Q: The target is the TnpV protein from Emergencia sp. 1XD21-10: MNKRKISGERRKRMDLQKEEISYRKMGNVYLPEFQEDSEELIMEETVGKYGMMRARFLYEEKGATYSSMNLQGTLLPHLKEVNQTAEEMREMLIQKRVEALGLSEEMKNENPIKWVSSMQQITMEVENAIERELITI

The starting binder is a nanobody: QVQLVESGGGLVQAGGSLRLSCAASGIIDDLLRMGWYRQAPGKERELVAGIRMRSGSTYYADSVKGRFTISRDNAKNTVYLQMNSLKPEDTAVYYCAALDVNEFATTYWGQGTQVTVSS

Computed backbone of the complex, before any changes:
Amino acid sequence: MNKRKISGERRKRMDLQKEEISYRKMGNVYLPEFQEDSEELIMEETVGKYGMMRARFLYEEKGATYSSMNLQGTLLPHLKEVNQTAEEMREMLIQKRVEALGLSEEMKNENPIKWVSSMQQITMEVENAIERELITI
Amino acid sequence: QVQLVESGGGLVQAGGSLRLSCAASGIIDDLLRMGWYRQAPGKERELVAGIRMRSGSTYYADSVKGRFTISRDNAKNTVYLQMNSLKPEDTAVYYCAALDVNEFATTYWGQGTQVTVSS
Repeated sequence: MNKRKISGERRKRMDLQKEEISYRKMGNVYLPEFQEDSEELIMEETVGKYGMMRARFLYEEKGATYSSMNLQGTLLPHLKEVNQTAEEMREMLIQKRVEALGLSEEMKNENPIKWVSSMQQITMEVENAIERELITI
Repeated sequence: QVQLVESGGGLVQAGGSLRLSCAASGIIDDLLRMGWYRQAPGKERELVAGIRMRSGSTYYADSVKGRFTISRDNAKNTVYLQMNSLKPEDTAVYYCAALDVNEFATTYWGQGTQVTVSS
């Protein structure tokens, strides 16, 4: 029982293809929707949002790498590492972009609509940078 | 812009040791992480070891864990890779990489240093 080779079926169950079936809006108003969501939610709780994005990329674009890392037991540690780095990058990059654009608490109070739209644009650009530098490499 | 200078590569017998260094210079804002990748002929570039510069936490490829140690000197913006118990399969070009964060995030790469482990 404990030594049974079922890793292939577990990789299939943890496969990002289920994430492509449907999703709720991500970020401010939507969450990924998945019909077998307990496995996806457990995976995301384990490796985080960016870890899930990395896993999906590896599965879709670098399948041999995905399979090799999974077999060697290095996949989850890799995904956790990617997520931790991505969260650090997100925090740092948002802060630096806000400072560079002069977005302040005073601007937030004086023109909250413009402040919100600027923050949404910064967030989108930061997420794109994370994808470029950490996810799709 | 950041420039990375690797040193310490070379030829060594199996079971031997090497120590790689990578110094980051130029205009450095906030280094988020530095690390080492390697590429053997006909293979994709793979992560070997990395260190998160703010916390100092480290991470390793499973193939080198227990044999390789990454460390840092933040005052010099330098990372080191101590490679012990080298095997022929460790033969590769080793590249330093650094992720620097300002208004943008950019990964900088060194030129690479050859490590060759003979039987």

Where do they meet?

A: All structures and outcomes here are computed predictions, unverified by measurement. Numbering runs sequentially along each chain, without an antibody scheme.

The site is helical. The target's Met89, Met92 and Leu93 form a hydrophobic patch, met by the binder's Leu32 in CDR1 and Val101 and Ala105 in CDR3. Nearby, binder Arg52 forms a salt bridge with target Glu81, and binder Asp30 with target Lys96.

Q: What does R52K/F104Y do to binding?

A: Predicted binding is about the same, so the starting design remains the incumbent, the best so far. In CDR2, Lys52 keeps arginine's hydrogen bond to target Gln84 but switches its salt bridge from target Glu81 to Glu88, plausibly an even trade. In CDR3, Tyr104 only grazes the target, as phenylalanine does.

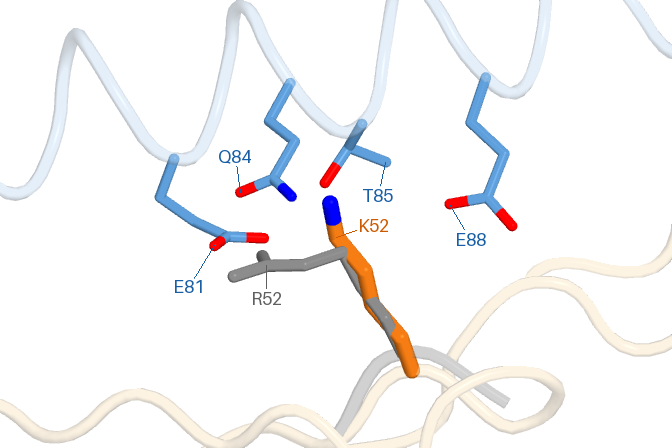
R52K beside target Glu81, Gln84 and Glu88, with the old side chain gray, the new one orange and target residues blue. Only one of the repeated predictions is pictured each time, with dashes for its possible hydrogen bonds; the text counts only contacts that most of the models share.

Q: Does V101L/T106N impair binding?

A: No, it improves predicted binding and becomes the incumbent. Binder Val101 rests on target Met92, Leu93 and Lys96, whereas the longer leucine covers Met89, Met92 and Leu93. Binder residue 106 stays peripheral. Elsewhere, binder Asp29 gains a salt bridge to target Lys96, while binder Ala105 leaves Met89. A better hydrophobic fit may explain the gain, though neither substitution is tested alone.

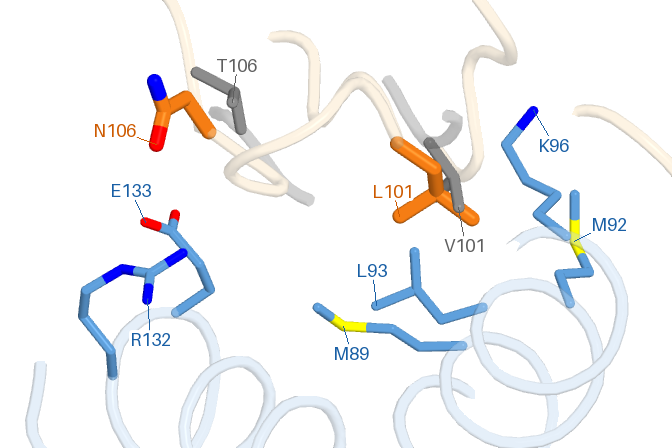
V101L/T106N with target Met89, Met92, Leu93 and Glu133.

Q: Which binds more tightly, L101V/F104L or the incumbent?

A: The incumbent, by a wide predicted margin. Binder Val101 meets the same hydrophobic residues as leucine, with less bulk. Binder Phe104 has a backbone hydrogen bond to target Arg132, while Leu104 finds no lasting contact here. Either change could contribute.

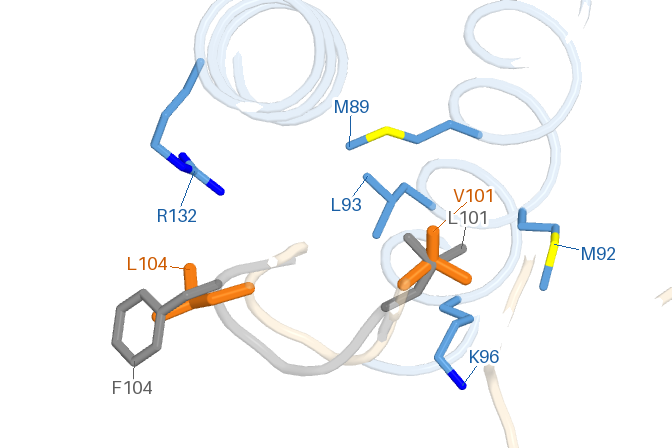
L101V/F104L with target Met89, Met92, Leu93 and Arg132.

Q: Is the effect of R33S/Y59G on affinity positive, negative or null?

A: Negative, in the prediction. In CDR1, Arg33 forms a salt bridge with target Glu81, whereas the short, neutral serine merely brushes target Thr85. In CDR2, glycine removes the Tyr59 ring that lies against that same glutamate. Both substitutions withdraw partners from Glu81, which probably accounts for the decline.

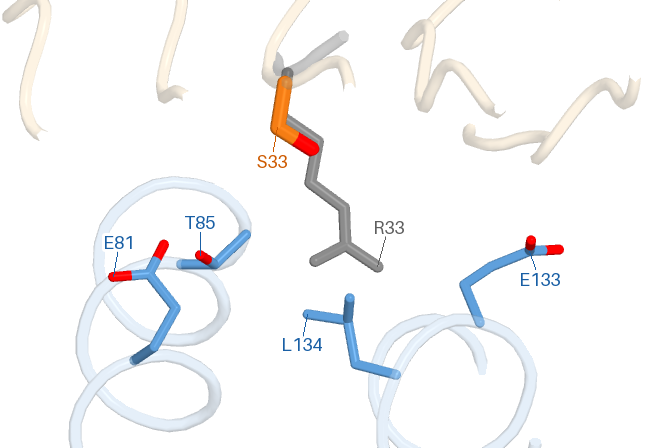
R33S with target Glu81 and Thr85.

Q: What is the binding consequence of R33K/F104L?

A: Binding is predicted to strengthen, and both substitutions carry forward. Binder Lys33 preserves the salt bridge to target Glu81. Binder Leu104 gives up phenylalanine's backbone bond to target Arg132 and settles against target Ala129. Binder Arg52 also gains a bridge to target Glu88, and binder Ala105 returns to target Met89. F104L now appears in both a loss and a gain, so its companion substitution evidently matters.

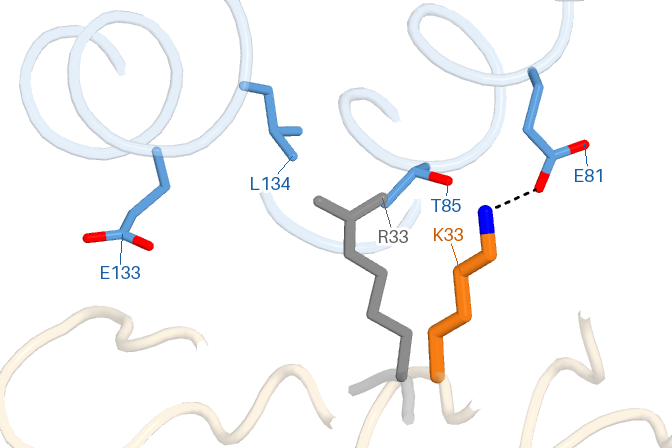
R33K with target Glu81 and Thr85.

Q: Does A105H/N106T weaken binding?

A: Yes, predicted binding falls sharply. In the incumbent, Ala105 sits against target Met89 and Asn106 only skims target Glu133. The variant cannot be placed reliably, so its contacts are unknown. Histidine may be too bulky for the space alanine occupies.

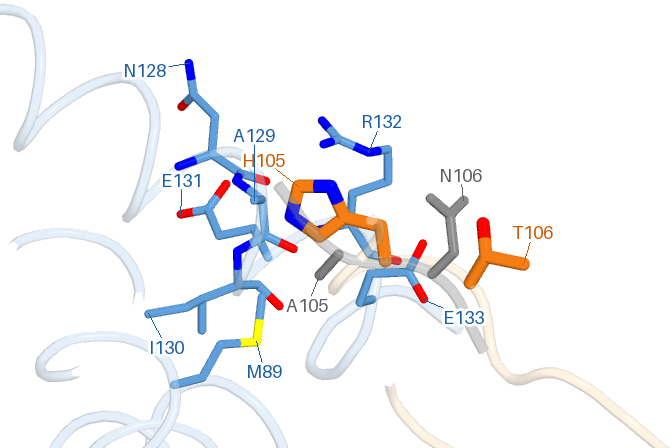
A105H/N106T laid onto the earlier design's pose, near target Met89, Ala129 and Glu133.

Q: How does R54V/L99I compare with the incumbent?

A: The incumbent is expected to bind far more tightly. Its Arg54, in CDR2, lies against target Met92, and its Leu99, in CDR3, lightly touches target Thr85, Met89, Glu133 and Leu134. No dependable arrangement emerges for the variant. Valine lacks arginine's reach, and both replacements branch near the backbone, which might disturb the loops.

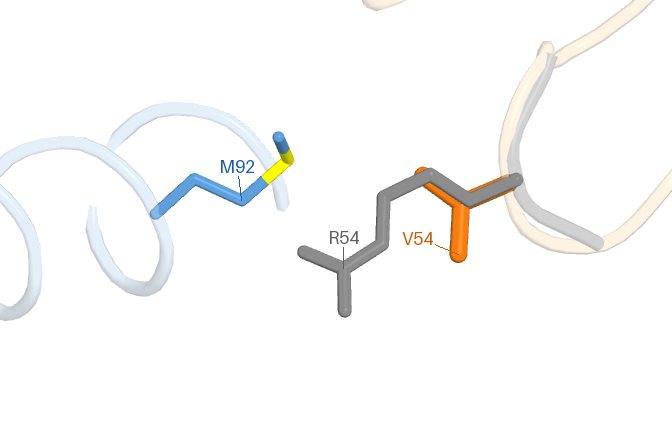
R54V laid onto the earlier design's pose, beside target Met92.

Q: Which way does I28T/R54K move affinity, if at all?

A: Downward, as modelled. Residue 28 in CDR1 has no persistent target contact in either form, and binder Lys54 still meets target Met92. Elsewhere, the bridge from binder Asp29 to target Lys96 and some packing disappear while other contacts form. These mixed shifts give no clear explanation.

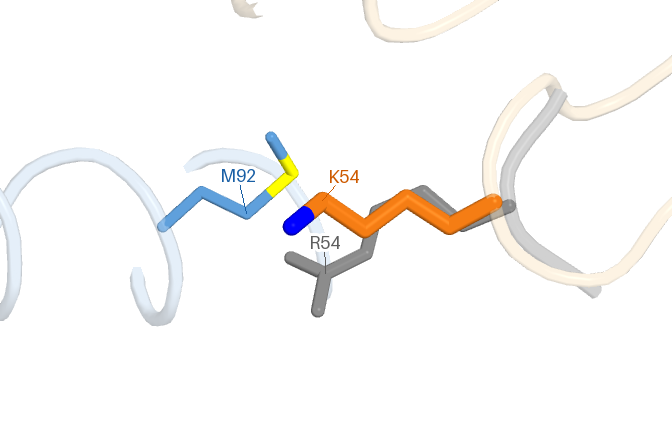
R54K beside target Met92.

Q: How would you summarise binding for Y59P/L99G?

A: Greatly reduced, by prediction. In the incumbent, Tyr59 leans on target Pro77 and Leu99 makes only glancing contacts. The variant has no trustworthy placement. Proline restricts the backbone and glycine loosens it, so the cost may lie in the binder's own shape.

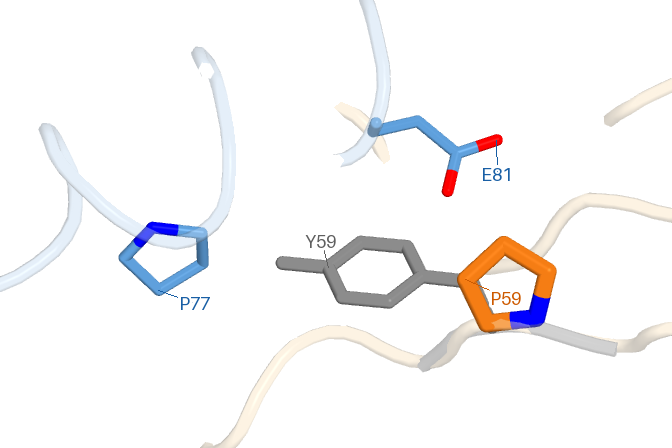
Y59P laid onto the earlier design's pose, with target Pro77 and Glu81.

Q: Is binding impaired by L31I/N102S?

A: No, predicted binding improves, making this the incumbent. Residue 31 in CDR1 has no stable target contact before or after. In CDR3, Ser102 just reaches target Lys96, where asparagine has no regular partner. Elsewhere, binder Leu104 gains packing with target Leu93 and framework Glu44 hydrogen-bonds to target Thr65, although binder Asp29 loses its salt bridge. The benefit looks indirect, perhaps from how the loops settle.

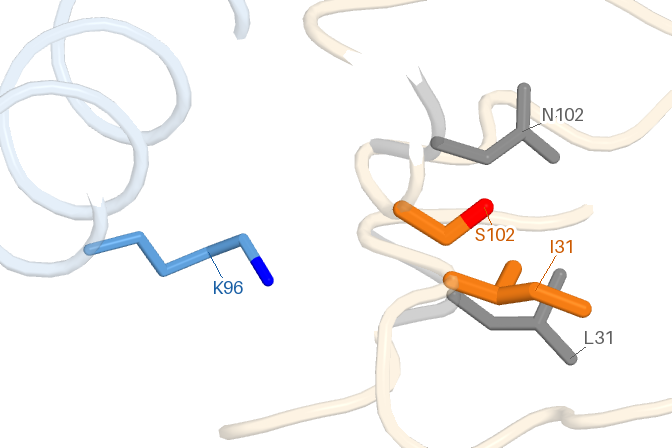
L31I/N102S with target Lys96.

Q: Between L32P/R54Q and the incumbent, which binds more tightly?

A: The prediction strongly favors the incumbent. Its Leu32 nestles against target Glu88 and Met89, and its Arg54 against target Met92. The variant's position on the target is uncertain. Proline could distort CDR1 and forfeit leucine's packing, while glutamine shortens and neutralises binder residue 54.

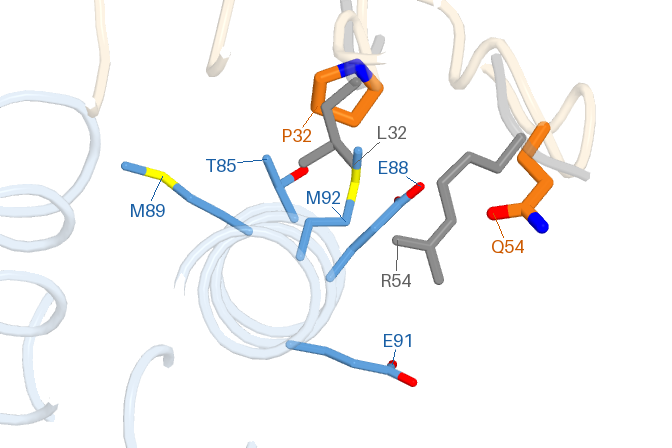
L32P/R54Q with target Glu88, Met89 and Met92.

Q: Is D29E/L104R positive, negative or neutral for affinity?

A: Strongly negative, as computed. Neither acid at binder position 29 holds a target contact. Binder Leu104 lies against target Leu93 and Ala129, whereas arginine puts a positive charge near target Arg132. Repulsion and lost hydrophobic packing are the likely causes. Hydrogen bonds to target Thr85 and Thr65 also vanish.

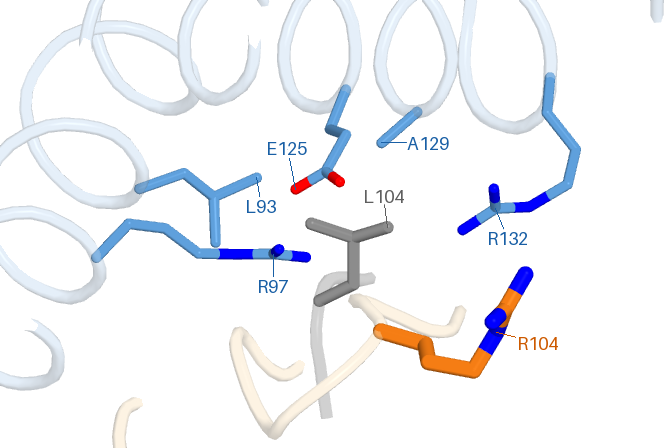
L104R with target Leu93, Ala129 and Arg132.

Q: What happens to binding with R54K/L101V?

A: It is predicted to weaken. Binder Lys54 loses arginine's contact with target Met92 and only grazes target Glu88. Binder Val101 keeps target Leu93 but gives up both methionines. Thinner coverage of the hydrophobic patch seems responsible, and both variants that restore valine fare worse than their incumbents.

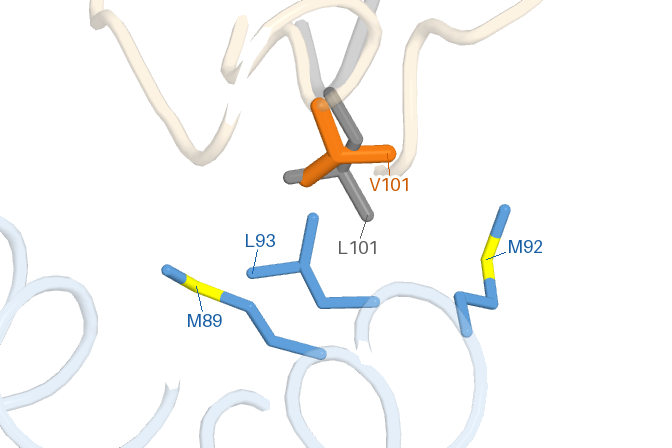
L101V with target Met89, Met92 and Leu93.

Q: Does K33N/A105F harm binding?

A: Yes, severely, according to the prediction. In the incumbent, Lys33 pairs with target Glu81 and hydrogen-bonds to target Thr85, while Ala105 makes a backbone hydrogen bond to target Arg132. No convincing complex emerges for the variant. Asparagine removes the charge and phenylalanine may crowd a close approach, but their effects cannot be separated.

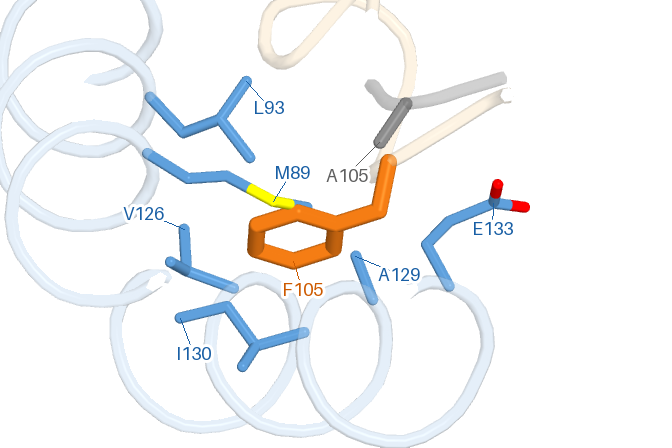
A105F laid onto the earlier design's pose, among target Met89, Leu93, Ala129 and Glu133.

Q: Which is the tighter binder, R52E/A105L or the incumbent?

A: The incumbent, with a large predicted advantage. Its Arg52 bridges target Glu81 and Glu88 and hydrogen-bonds to target Gln84. Glutamate there would presumably repel both acids, while leucine enlarges binder residue 105. This remains inference, since the variant has no reliable bound structure.

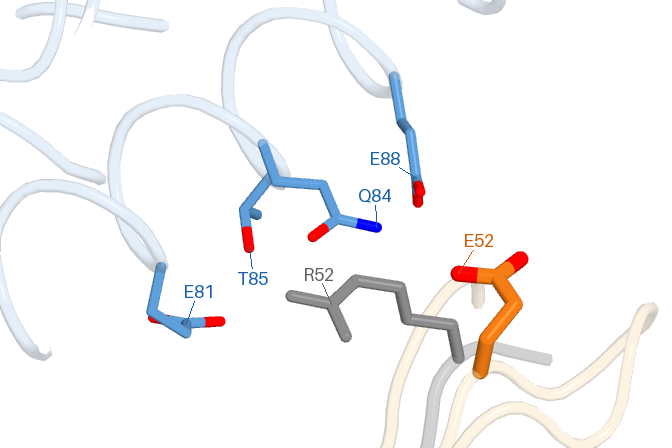
R52E laid onto the earlier design's pose, with target Glu81, Gln84 and Glu88.

Q: Does R52K/A105V have a positive, negative or null effect on affinity?

A: The computed effect is large and negative. Binder Lys52 keeps both salt bridges, trading target Gln84 for Thr85. Binder Val105 keeps the backbone bond and adds packing with target Met89, Leu93, Ala129 and Glu133. The contacts do not explain the loss. Since R52K is tolerated in an earlier setting, suspicion falls on valine's extra bulk.

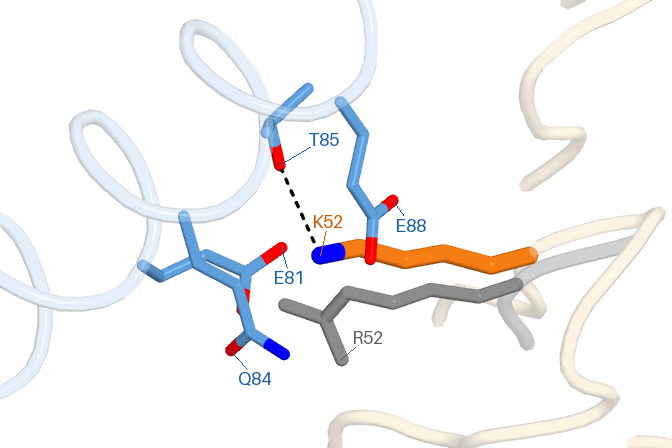
R52K with target Glu81, Gln84, Thr85 and Glu88.

Q: What does R54Y/L104F mean for binding?

A: Much weaker predicted binding. Binder Tyr54 meets target Met89 in place of arginine's Met92, and binder Phe104 loses leucine's hold on target Leu93 and Ala129 without finding another. Hydrogen bonds to target Thr85 and Thr65 go too. The rings may fit this arrangement poorly, although earlier incumbents accommodate Phe104.

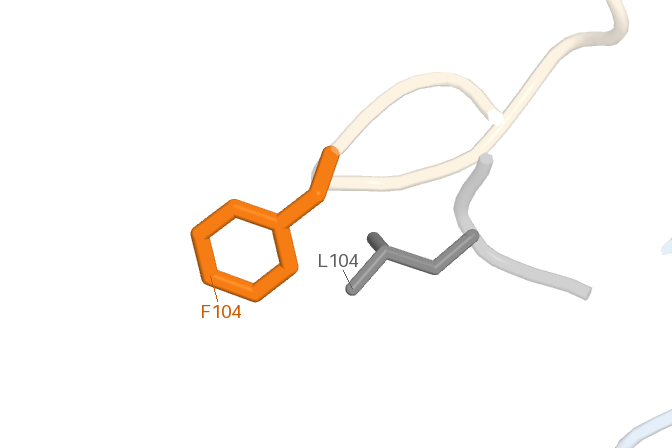
L104F with the old binder laid onto the new pose and no target residue close enough to draw.

Q: Which design is best overall?

A: The one carrying L31I/R33K/V101L/N102S/F104L/T106N. It is predicted to bind far better than the start, with moderate confidence in its interface. Its sequence is: QVQLVESGGGLVQAGGSLRLSCAASGIIDDILKMGWYRQAPGKERELVAGIRMRSGSTYYADSVKGRFTISRDNAKNTVYLQMNSLKPEDTAVYYCAALDLSELANTYWGQGTQVTVSS

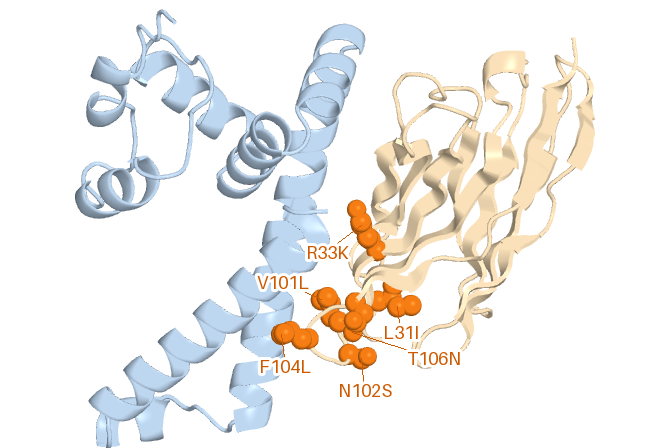
The whole final complex, with the target pale blue, the binder pale orange and side chains that differ from the start as orange spheres.

Q: What does this target want from a binder?

A: The predictions favor leucines over the hydrophobic patch: binder Leu32 on target Met89, binder Leu101 across target Met89, Met92 and Leu93, and binder Leu104 on target Leu93 and Ala129. Binder Arg54 adds packing on Met92, and every variant replacing it does worse.

Around the patch, they favor complementary charges: binder Lys33 and Arg52 facing target Glu81, with Arg52 also reaching Glu88, and binder Asp30 facing target Lys96. The binder's Tyr59, Glu44 and Thr107 add hydrogen bonds to target Glu81, Thr65 and Glu133, respectively. At binder position 105, whose backbone bonds to target Arg132, they prefer small alanine.

Because substitutions come in pairs, individual preferences are inferred. With that caveat, the predictions argue against giving the binder a larger side chain at 105, a smaller one at 101, a positive charge at 104, a neutral residue at 33 or an acid at 52, and against the prolines and glycines tried at 32, 59 and 99.